# Designing a nanobody against a DUF6504 domain-containing protein

How does a binder grip a surface that mixes polar backbone, greasy side chains and positive charge? This site on a DUF6504 domain-containing protein from unclassified Candidatus Eisenbacteria, made mostly of β-strands, presents all three. The structures and binding changes here are computed from predicted interfaces, not measured.

Target sequence: MFESLSDPVDVLTVFADGRMRPLRFRWQGKVVRVRTVTGEWTRREGQAVLRYFAVESTAADTYELCFDPRGPRWILSRAWDGAR

Starting nanobody: QVQLQESGGGLVQAGGSLRLSCAASGRTFSIIAMGWYRQAPGKEREFVATILDDGDTLYADSVKGRFTISRDNAKNTVYLQMNSLKPEDTAVYYCAANDKSRLTIDLKGGNFDYWGQGTQVTVSS

Predicted starting complex, target first:
């Protein structure tokens, strides 16, 4: 099960070779560390290209992060059940 | 401000080992990432390894399995243990640190706030 969200988050990100790789973010008072990026995709919204990342944390929880270049800002858009 | 001082460089034969140190001083609690970059003559500076304030590490593919970055928080010092050295590892090695206000780590090194002066590592065949 996942929970749909729209929470702004601060994401520590590595940038290399035109690619972004999220490393960790803070949510609900805790630090979530990314073990694996399991998927990447984009969605066009007007003139902006939103970048989405499906991630598995070191605690084996699953999240979806979205980078919105219009801010710029990061948004936590989904969390799987038990990722509280 | 933060000041970085590298040490431990030198001449070593291929297959050998060296341990680099980077001592940080000043407002070190503000550092989110410390790492190593290297530059050989005529080449662009390249990423080697970084360690985050939570202990997580990142390595360039060319050094994975051979180099280990570690940190002694009590001494505000980051180490690079370099094993199985190859002539291709010959370069000036720079320590770099990023302030916690920077949430992006550019692996080309363009957004690191603090740099050491470098230490030479020479690996002979």
């Amino acid at each position: 099960m996942f929970e749909s969200l729209s929470d702004p988050v601060d994401v520590l990100t590595v940038f290399a070779d035109g690619r972004m790789r999220p490393l960790r973010f803070r949510w609900q008072g805790k630090v979530v560390r990314v073990r694996t990026v399991t998927g990447e995709w984009t969605r066009r919204e007007g003139q902006a290209v939103l970048r989405y990342f499906a991630v598995e944390s070191t605690a084996a929880d699953t999240y979806e992060l979205c980078f919105d270049p219009r801010g710029p800002r990061w948004i936590l858009s989904r969390a799987w059940d038990g990722a509280r | 401000q933060v000041q970085l001082q590298e040490s431990g460089g030198g001449l070593v034969q291929a297959g050998g080992s060296l341990r680099l140190s980077c001592a940080a001083s000043g407002r070190t609690f503000s550092i989110i990432a410390m790492g190593w970059y290297r530059q050989a003559p005529g080449k662009e500076r390249e990423f080697v390894a970084t360690i985050l304030d939570d202990g997580d590490t990142l390595y360039a593919d060319s050094v994975k399995g051979r180099f280990t970055i570690s940190r002694d928080n009590a001494k505000n010092t980051v180490y690079l243990q370099m094993n199985s050295l190859k002539p291709e590892d010959t370069a000036v090695y720079y320590c770099a640190a990023n302030d916690k206000s920077r949430l992006t780590i550019d692996l080309k090194g363009g957004n690191f706030d603090y740099w050491g002066q470098g230490t030479q590592v020479t690996v002979s065949s």

Numbering is sequential along each chain, with no antibody scheme. The nanobody's CDR3 loop hydrogen-bonds to the backbone of target Thr13 and Phe15, while CDR2 meets target Arg24 and Arg33. Each mutant is made from the running best and compared with it, and only predicted improvements carry forward.

## 1. L107F

Binder Leu107 rests against target Val14 and Ala16 and shares a backbone hydrogen bond with Phe15. Is L107F enhancing, neutral or detrimental for affinity?

Detrimental, by prediction. The mutant cannot be placed reliably, perhaps because a rigid ring fits this spot less well than leucine.

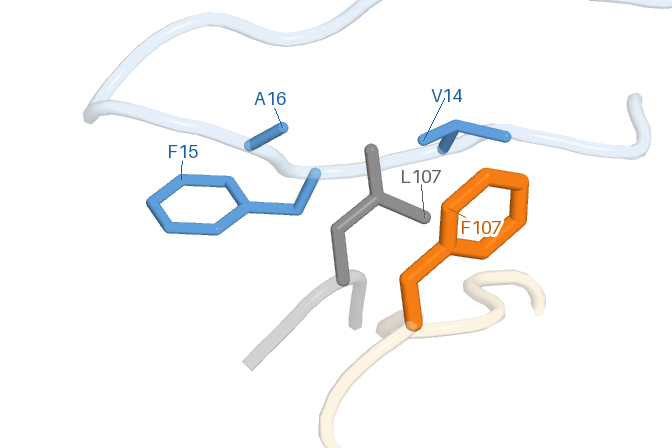
L107F beside target Val14, Phe15 and Ala16, with the old side chain gray, the new one orange and target residues blue. In every panel, a dashed line is a polar contact in that particular model; some don't hold up in repeat predictions, and the text doesn't count them.

## 2. I32L and L52R

Binder Ile32 in CDR1 and Leu52 in CDR2 both contact target Leu12. How does I32L with L52R rate for binding?

Harmful, most likely, with no dependable arrangement predicted. Adding positive charge near the target's arginines may be costly, but the mutations are not separated here.

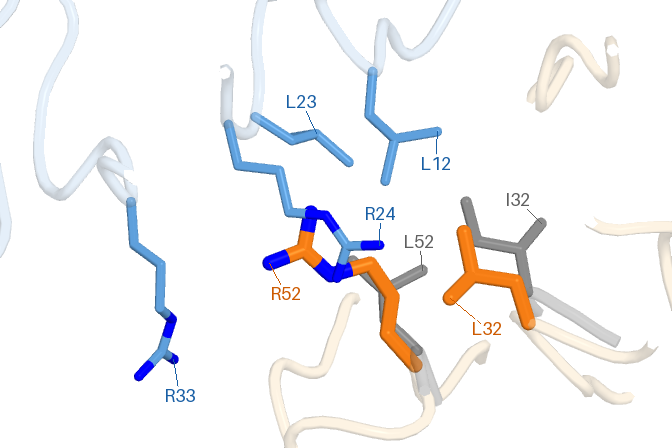
I32L and L52R laid onto the earlier design's pose, with target Leu12, Leu23, Arg24 and Arg33.

## 3. S101A and T104V

In CDR3, Ser101 has no lasting target contact, while Thr104 lies against target Phe15. Are S101A and T104V bad news?

No, good news: predicted binding rises, and both carry forward. Ala101 remains uninvolved, and Val104 keeps the contact. Swapping a hydroxyl for a methyl may suit the aromatic ring, though either mutation could be responsible.

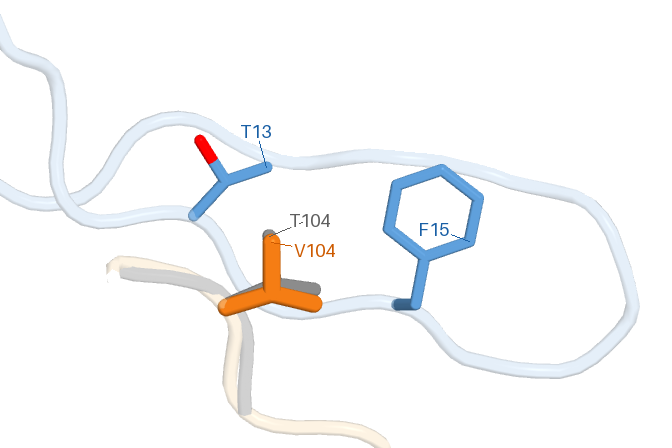
T104V with target Thr13 and Phe15.

## 4. R102S

Arg102 in CDR3 has no regular partner on the target. Does R102S enhance affinity, reduce it or leave it alone?

It reduces predicted affinity and leaves the nanobody's placement uncertain. The contacts do not explain why.

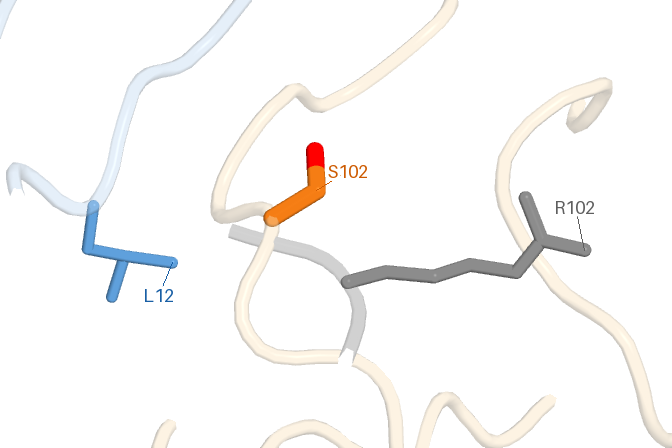
R102S overlaid on the earlier design's pose, with target Leu12.

## 5. K100R and K108F

In CDR3, Lys100 makes no consistent target contact, and Lys108 only brushes target Asp17. How would you rate K100R with K108F?

Very harmful, the prediction says, and no convincing complex emerges. Losing a positive charge near the aspartate might contribute, but neither mutation is isolated.

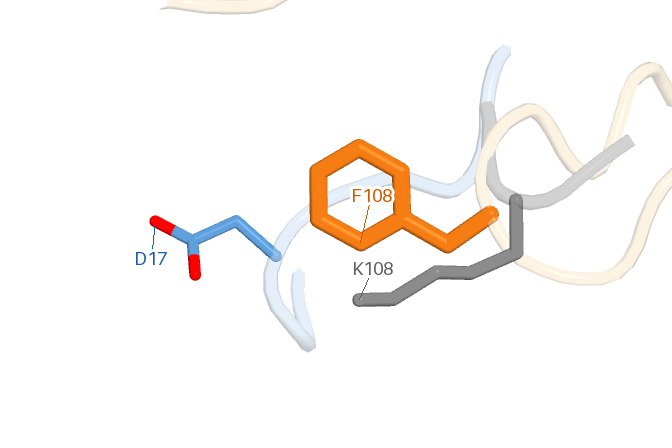
K108F with target Asp17.

## 6. I32L

Binder Ile32 sits against target Leu12. Is I32L alone bad news?

No, it is neutral news: predicted binding is about the same, and the running best stays. Leu32 grazes target Leu12 and Arg24, and binder Ile105 loses its contact with target Val14. This tolerance suggests that L52R drove the loss in mutant 2.

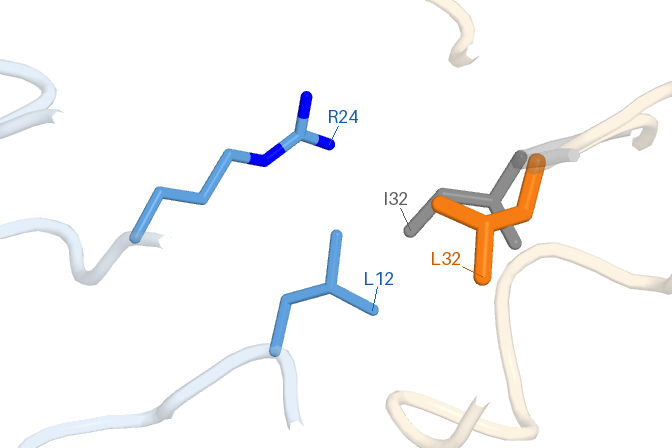
I32L with target Leu12 and Arg24.

## 7. K100L

Binder Lys100 has no steady hold on the target. Would you class K100L as enhancing, neutral or detrimental?

Strongly detrimental to computed affinity, with no trustworthy placement. Contacts offer no explanation, though lysine may support the loop's shape in this sequence.

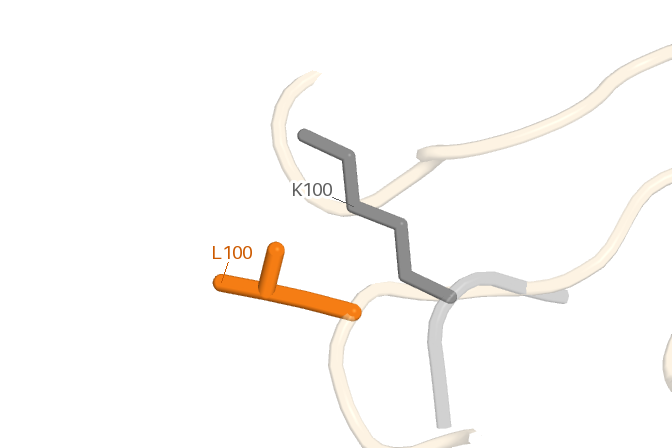
K100L, with no target residue close enough to draw.

## 8. I105L and L107N

Binder Ile105 contacts target Leu12 and Val14 and hydrogen-bonds through its backbone to Thr13 and Phe15. Binder Leu107 covers target Val14 and Ala16 and also bonds to Phe15. How does I105L with L107N rate?

Probably harmful to predicted binding, and the complex becomes uncertain. Altered branching at 105, a polar amide at 107, or both may spoil the hydrophobic fit.

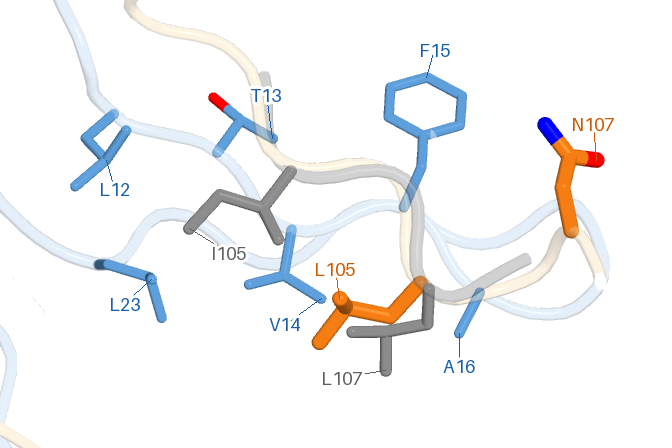
I105L and L107N laid onto the earlier design's pose, with target Leu12 through Ala16 and Leu23.

## 9. L58Y and I105T

Leu58 in CDR2 skims target Val14 and Arg21, while binder Ile105 pairs with the target strand against Leu12 and Val14. Do L58Y and I105T spell trouble?

Yes, predicted binding suffers greatly, and no clear binding mode remains. Threonine may be too small and polar for this patch, although the bulky tyrosine could share the blame.

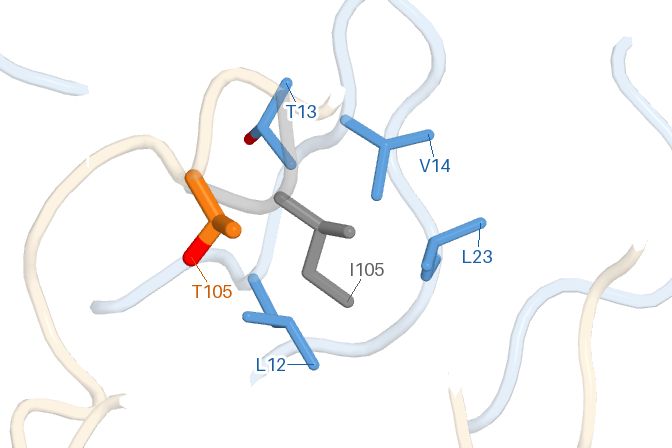
I105T with target Leu12, Thr13, Val14 and Leu23.

## 10. D53L and D54G

In CDR2, Asp53 forms a salt bridge with target Arg24, and Asp54 with both Arg24 and Arg33. Is D53L with D54G enhancing, neutral or detrimental?

Severely detrimental in the prediction, which finds no reliable complex. Neither replacement can balance an arginine's charge, a plausible cause, although the aspartates' separate contributions are unknown.

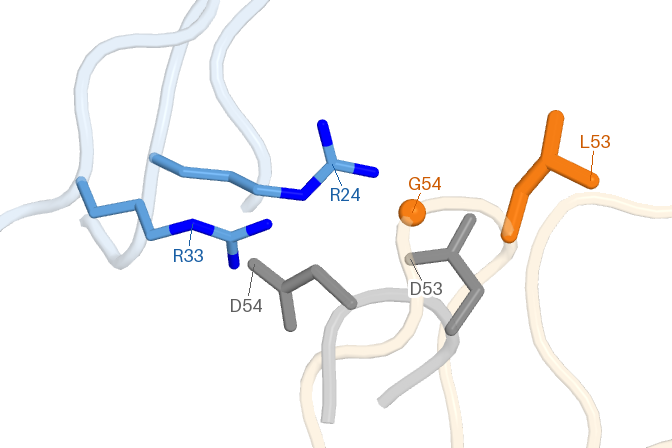
D53L and D54G with target Arg24 and Arg33.

## 11. I32Y

Binder Ile32 touches target Leu12. What rating does I32Y earn?

Harmful to modelled binding, most likely, and the nanobody's position is in doubt. Among its present neighbours, the larger ring may be hard to accommodate.

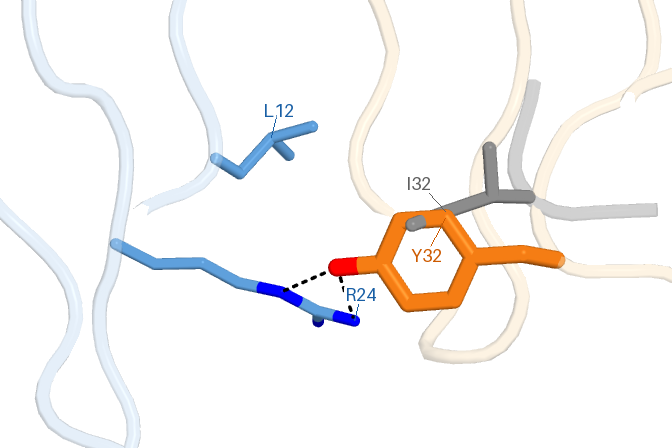
I32Y with target Leu12 and Arg24.

## 12. L103A and K108F

Leu103 in CDR3 leans on target Asp10 and shares a backbone hydrogen bond with Thr13. Binder Lys108 just reaches target Asp17. Are L103A and K108F bad news?

Yes, predicted binding falls steeply, with no settled arrangement. Lost packing or lost charge could be responsible. K108F also appears in mutant 5, but is not isolated there either.

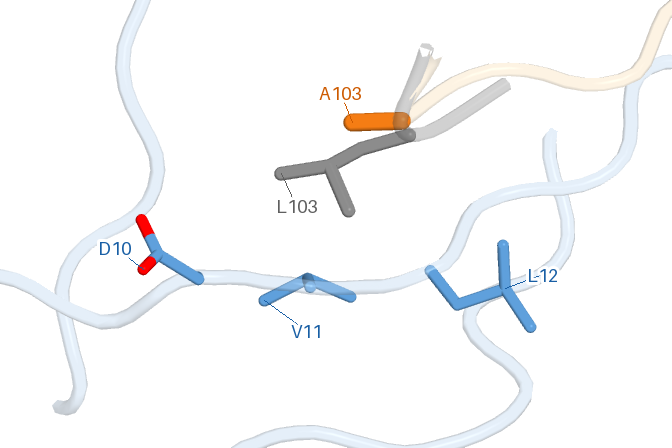
L103A with target Asp10, Val11 and Leu12.

## 13. N98L

Asn98, early in CDR3, makes no persistent target contact. Does N98L raise affinity, lower it or do neither?

It raises predicted affinity and joins the running best. Leu98 has no steady target partner either, so the benefit may be indirect, perhaps through loop shape.

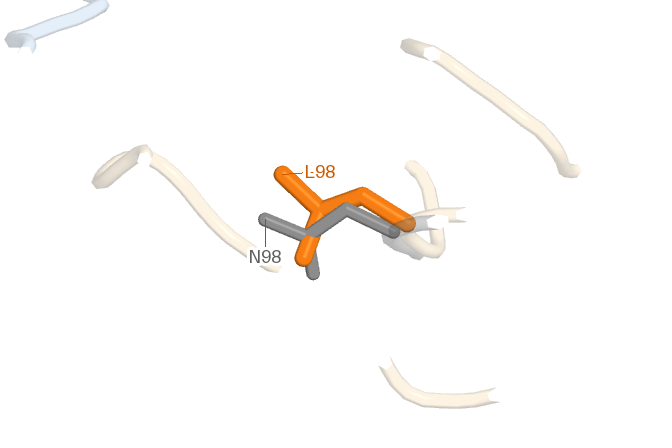
N98L, with no target residue near enough to show.

## 14. K100L

Binder Lys100 still lacks a regular target contact. How does K100L rate with Leu98 in place?

Most likely harmful again, though the predicted loss is less severe. Leu100 finds no lasting partner on the target, so contacts leave the result unexplained.

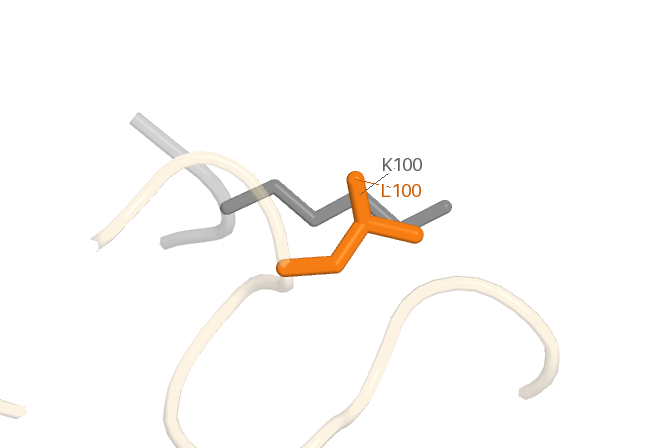
K100L, with no target residue within drawing range.

## 15. I32Y and K100L

Binder Ile32 meets target Leu12, while binder Lys100 has no stable target contact. Is combining I32Y and K100L bad news?

No, good news: predicted binding improves, and both carry forward. Tyr32 gives up steady contact, and Leu100 now nestles against target Leu12. Each mutation loses alone, although I32Y is tried alone only without Leu98. They appear to cooperate, perhaps because tyrosine makes way for leucine or helps position it.

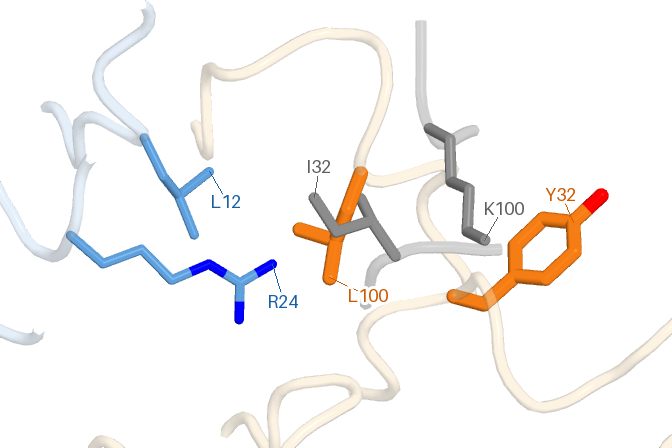
I32Y and K100L with target Leu12 and Arg24.

## 16. L103A

Binder Leu103 lies against target Asp10 and bonds to the backbone of Thr13. Is L103A alone enhancing, neutral or detrimental?

Strongly detrimental to predicted affinity. Ala103 keeps the hydrogen bond but loses the packing, and binder Leu100 loses its contact with target Leu12. The larger side chain at 103 therefore seems to support neighbouring contacts as well as its own.

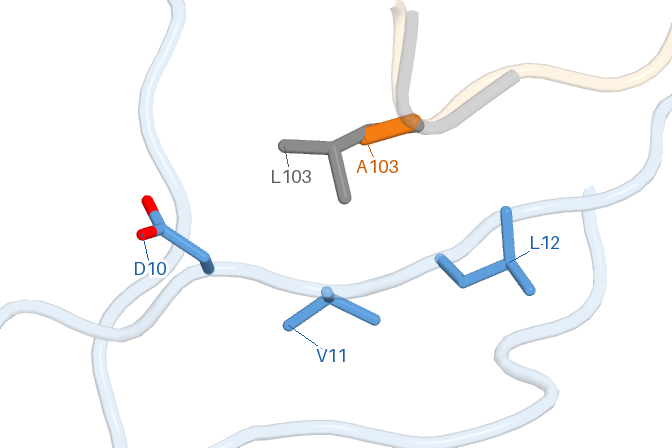
L103A with target Asp10, Val11 and Leu12.

## 17. L58S

Binder Leu58 lightly touches target Val14, Arg21 and Leu23. How would you rate L58S?

Harmful, most likely: computed binding drops. Ser58 keeps no steady target contact, suggesting that even light hydrophobic cover is useful here.

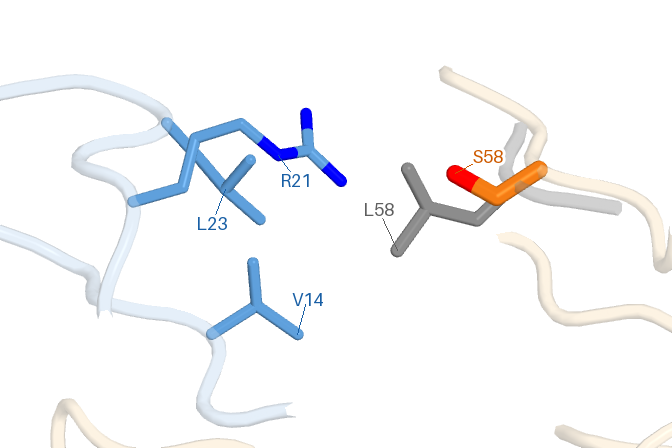
L58S with target Val14, Arg21 and Leu23.

## What this target wants

The overall best is mutant 15, carrying I32Y, N98L, K100L, S101A and T104V. It is predicted to bind far better than the start, with moderate confidence in the modelled interface.

Final sequence: QVQLQESGGGLVQAGGSLRLSCAASGRTFSIYAMGWYRQAPGKEREFVATILDDGDTLYADSVKGRFTISRDNAKNTVYLQMNSLKPEDTAVYYCAALDLARLVIDLKGGNFDYWGQGTQVTVSS

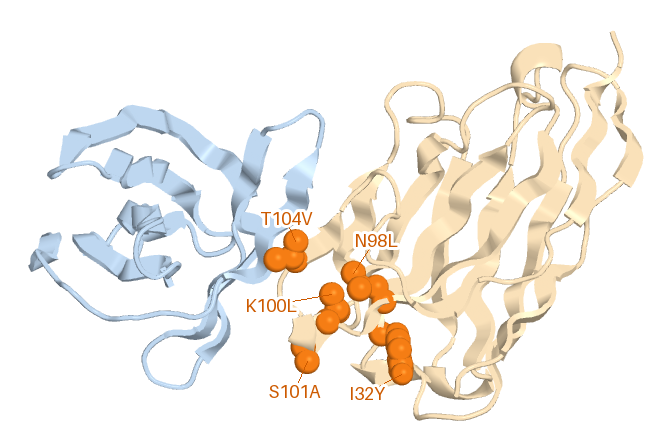
The final complex, with the target pale blue, the binder pale orange and side chains that differ from the start as orange spheres.

The predictions favor a CDR3 whose backbone pairs with target Thr13 and Phe15 through binder positions 103, 105 and 107. They favor aliphatic side chains along that loop: Leu100 against target Leu12, Leu103 against target Asp10, Val104 against target Phe15, Ile105 across target Leu12 and Val14, and Leu107 over target Val14 and Ala16. In CDR2, they favor keeping Leu58 and the acidic Asp53 and Asp54, with the acids facing target Arg24 and Arg33.

They disfavor shrinking binder Leu103 or Leu58 and placing phenylalanine at 107. Paired mutations also argue against polar side chains at 105 or 107, arginine at 52, and removing both acids. Binder residues without steady target contacts matter too: the predictions prefer Leu98 and Arg102, and favor Leu100 only alongside Tyr32.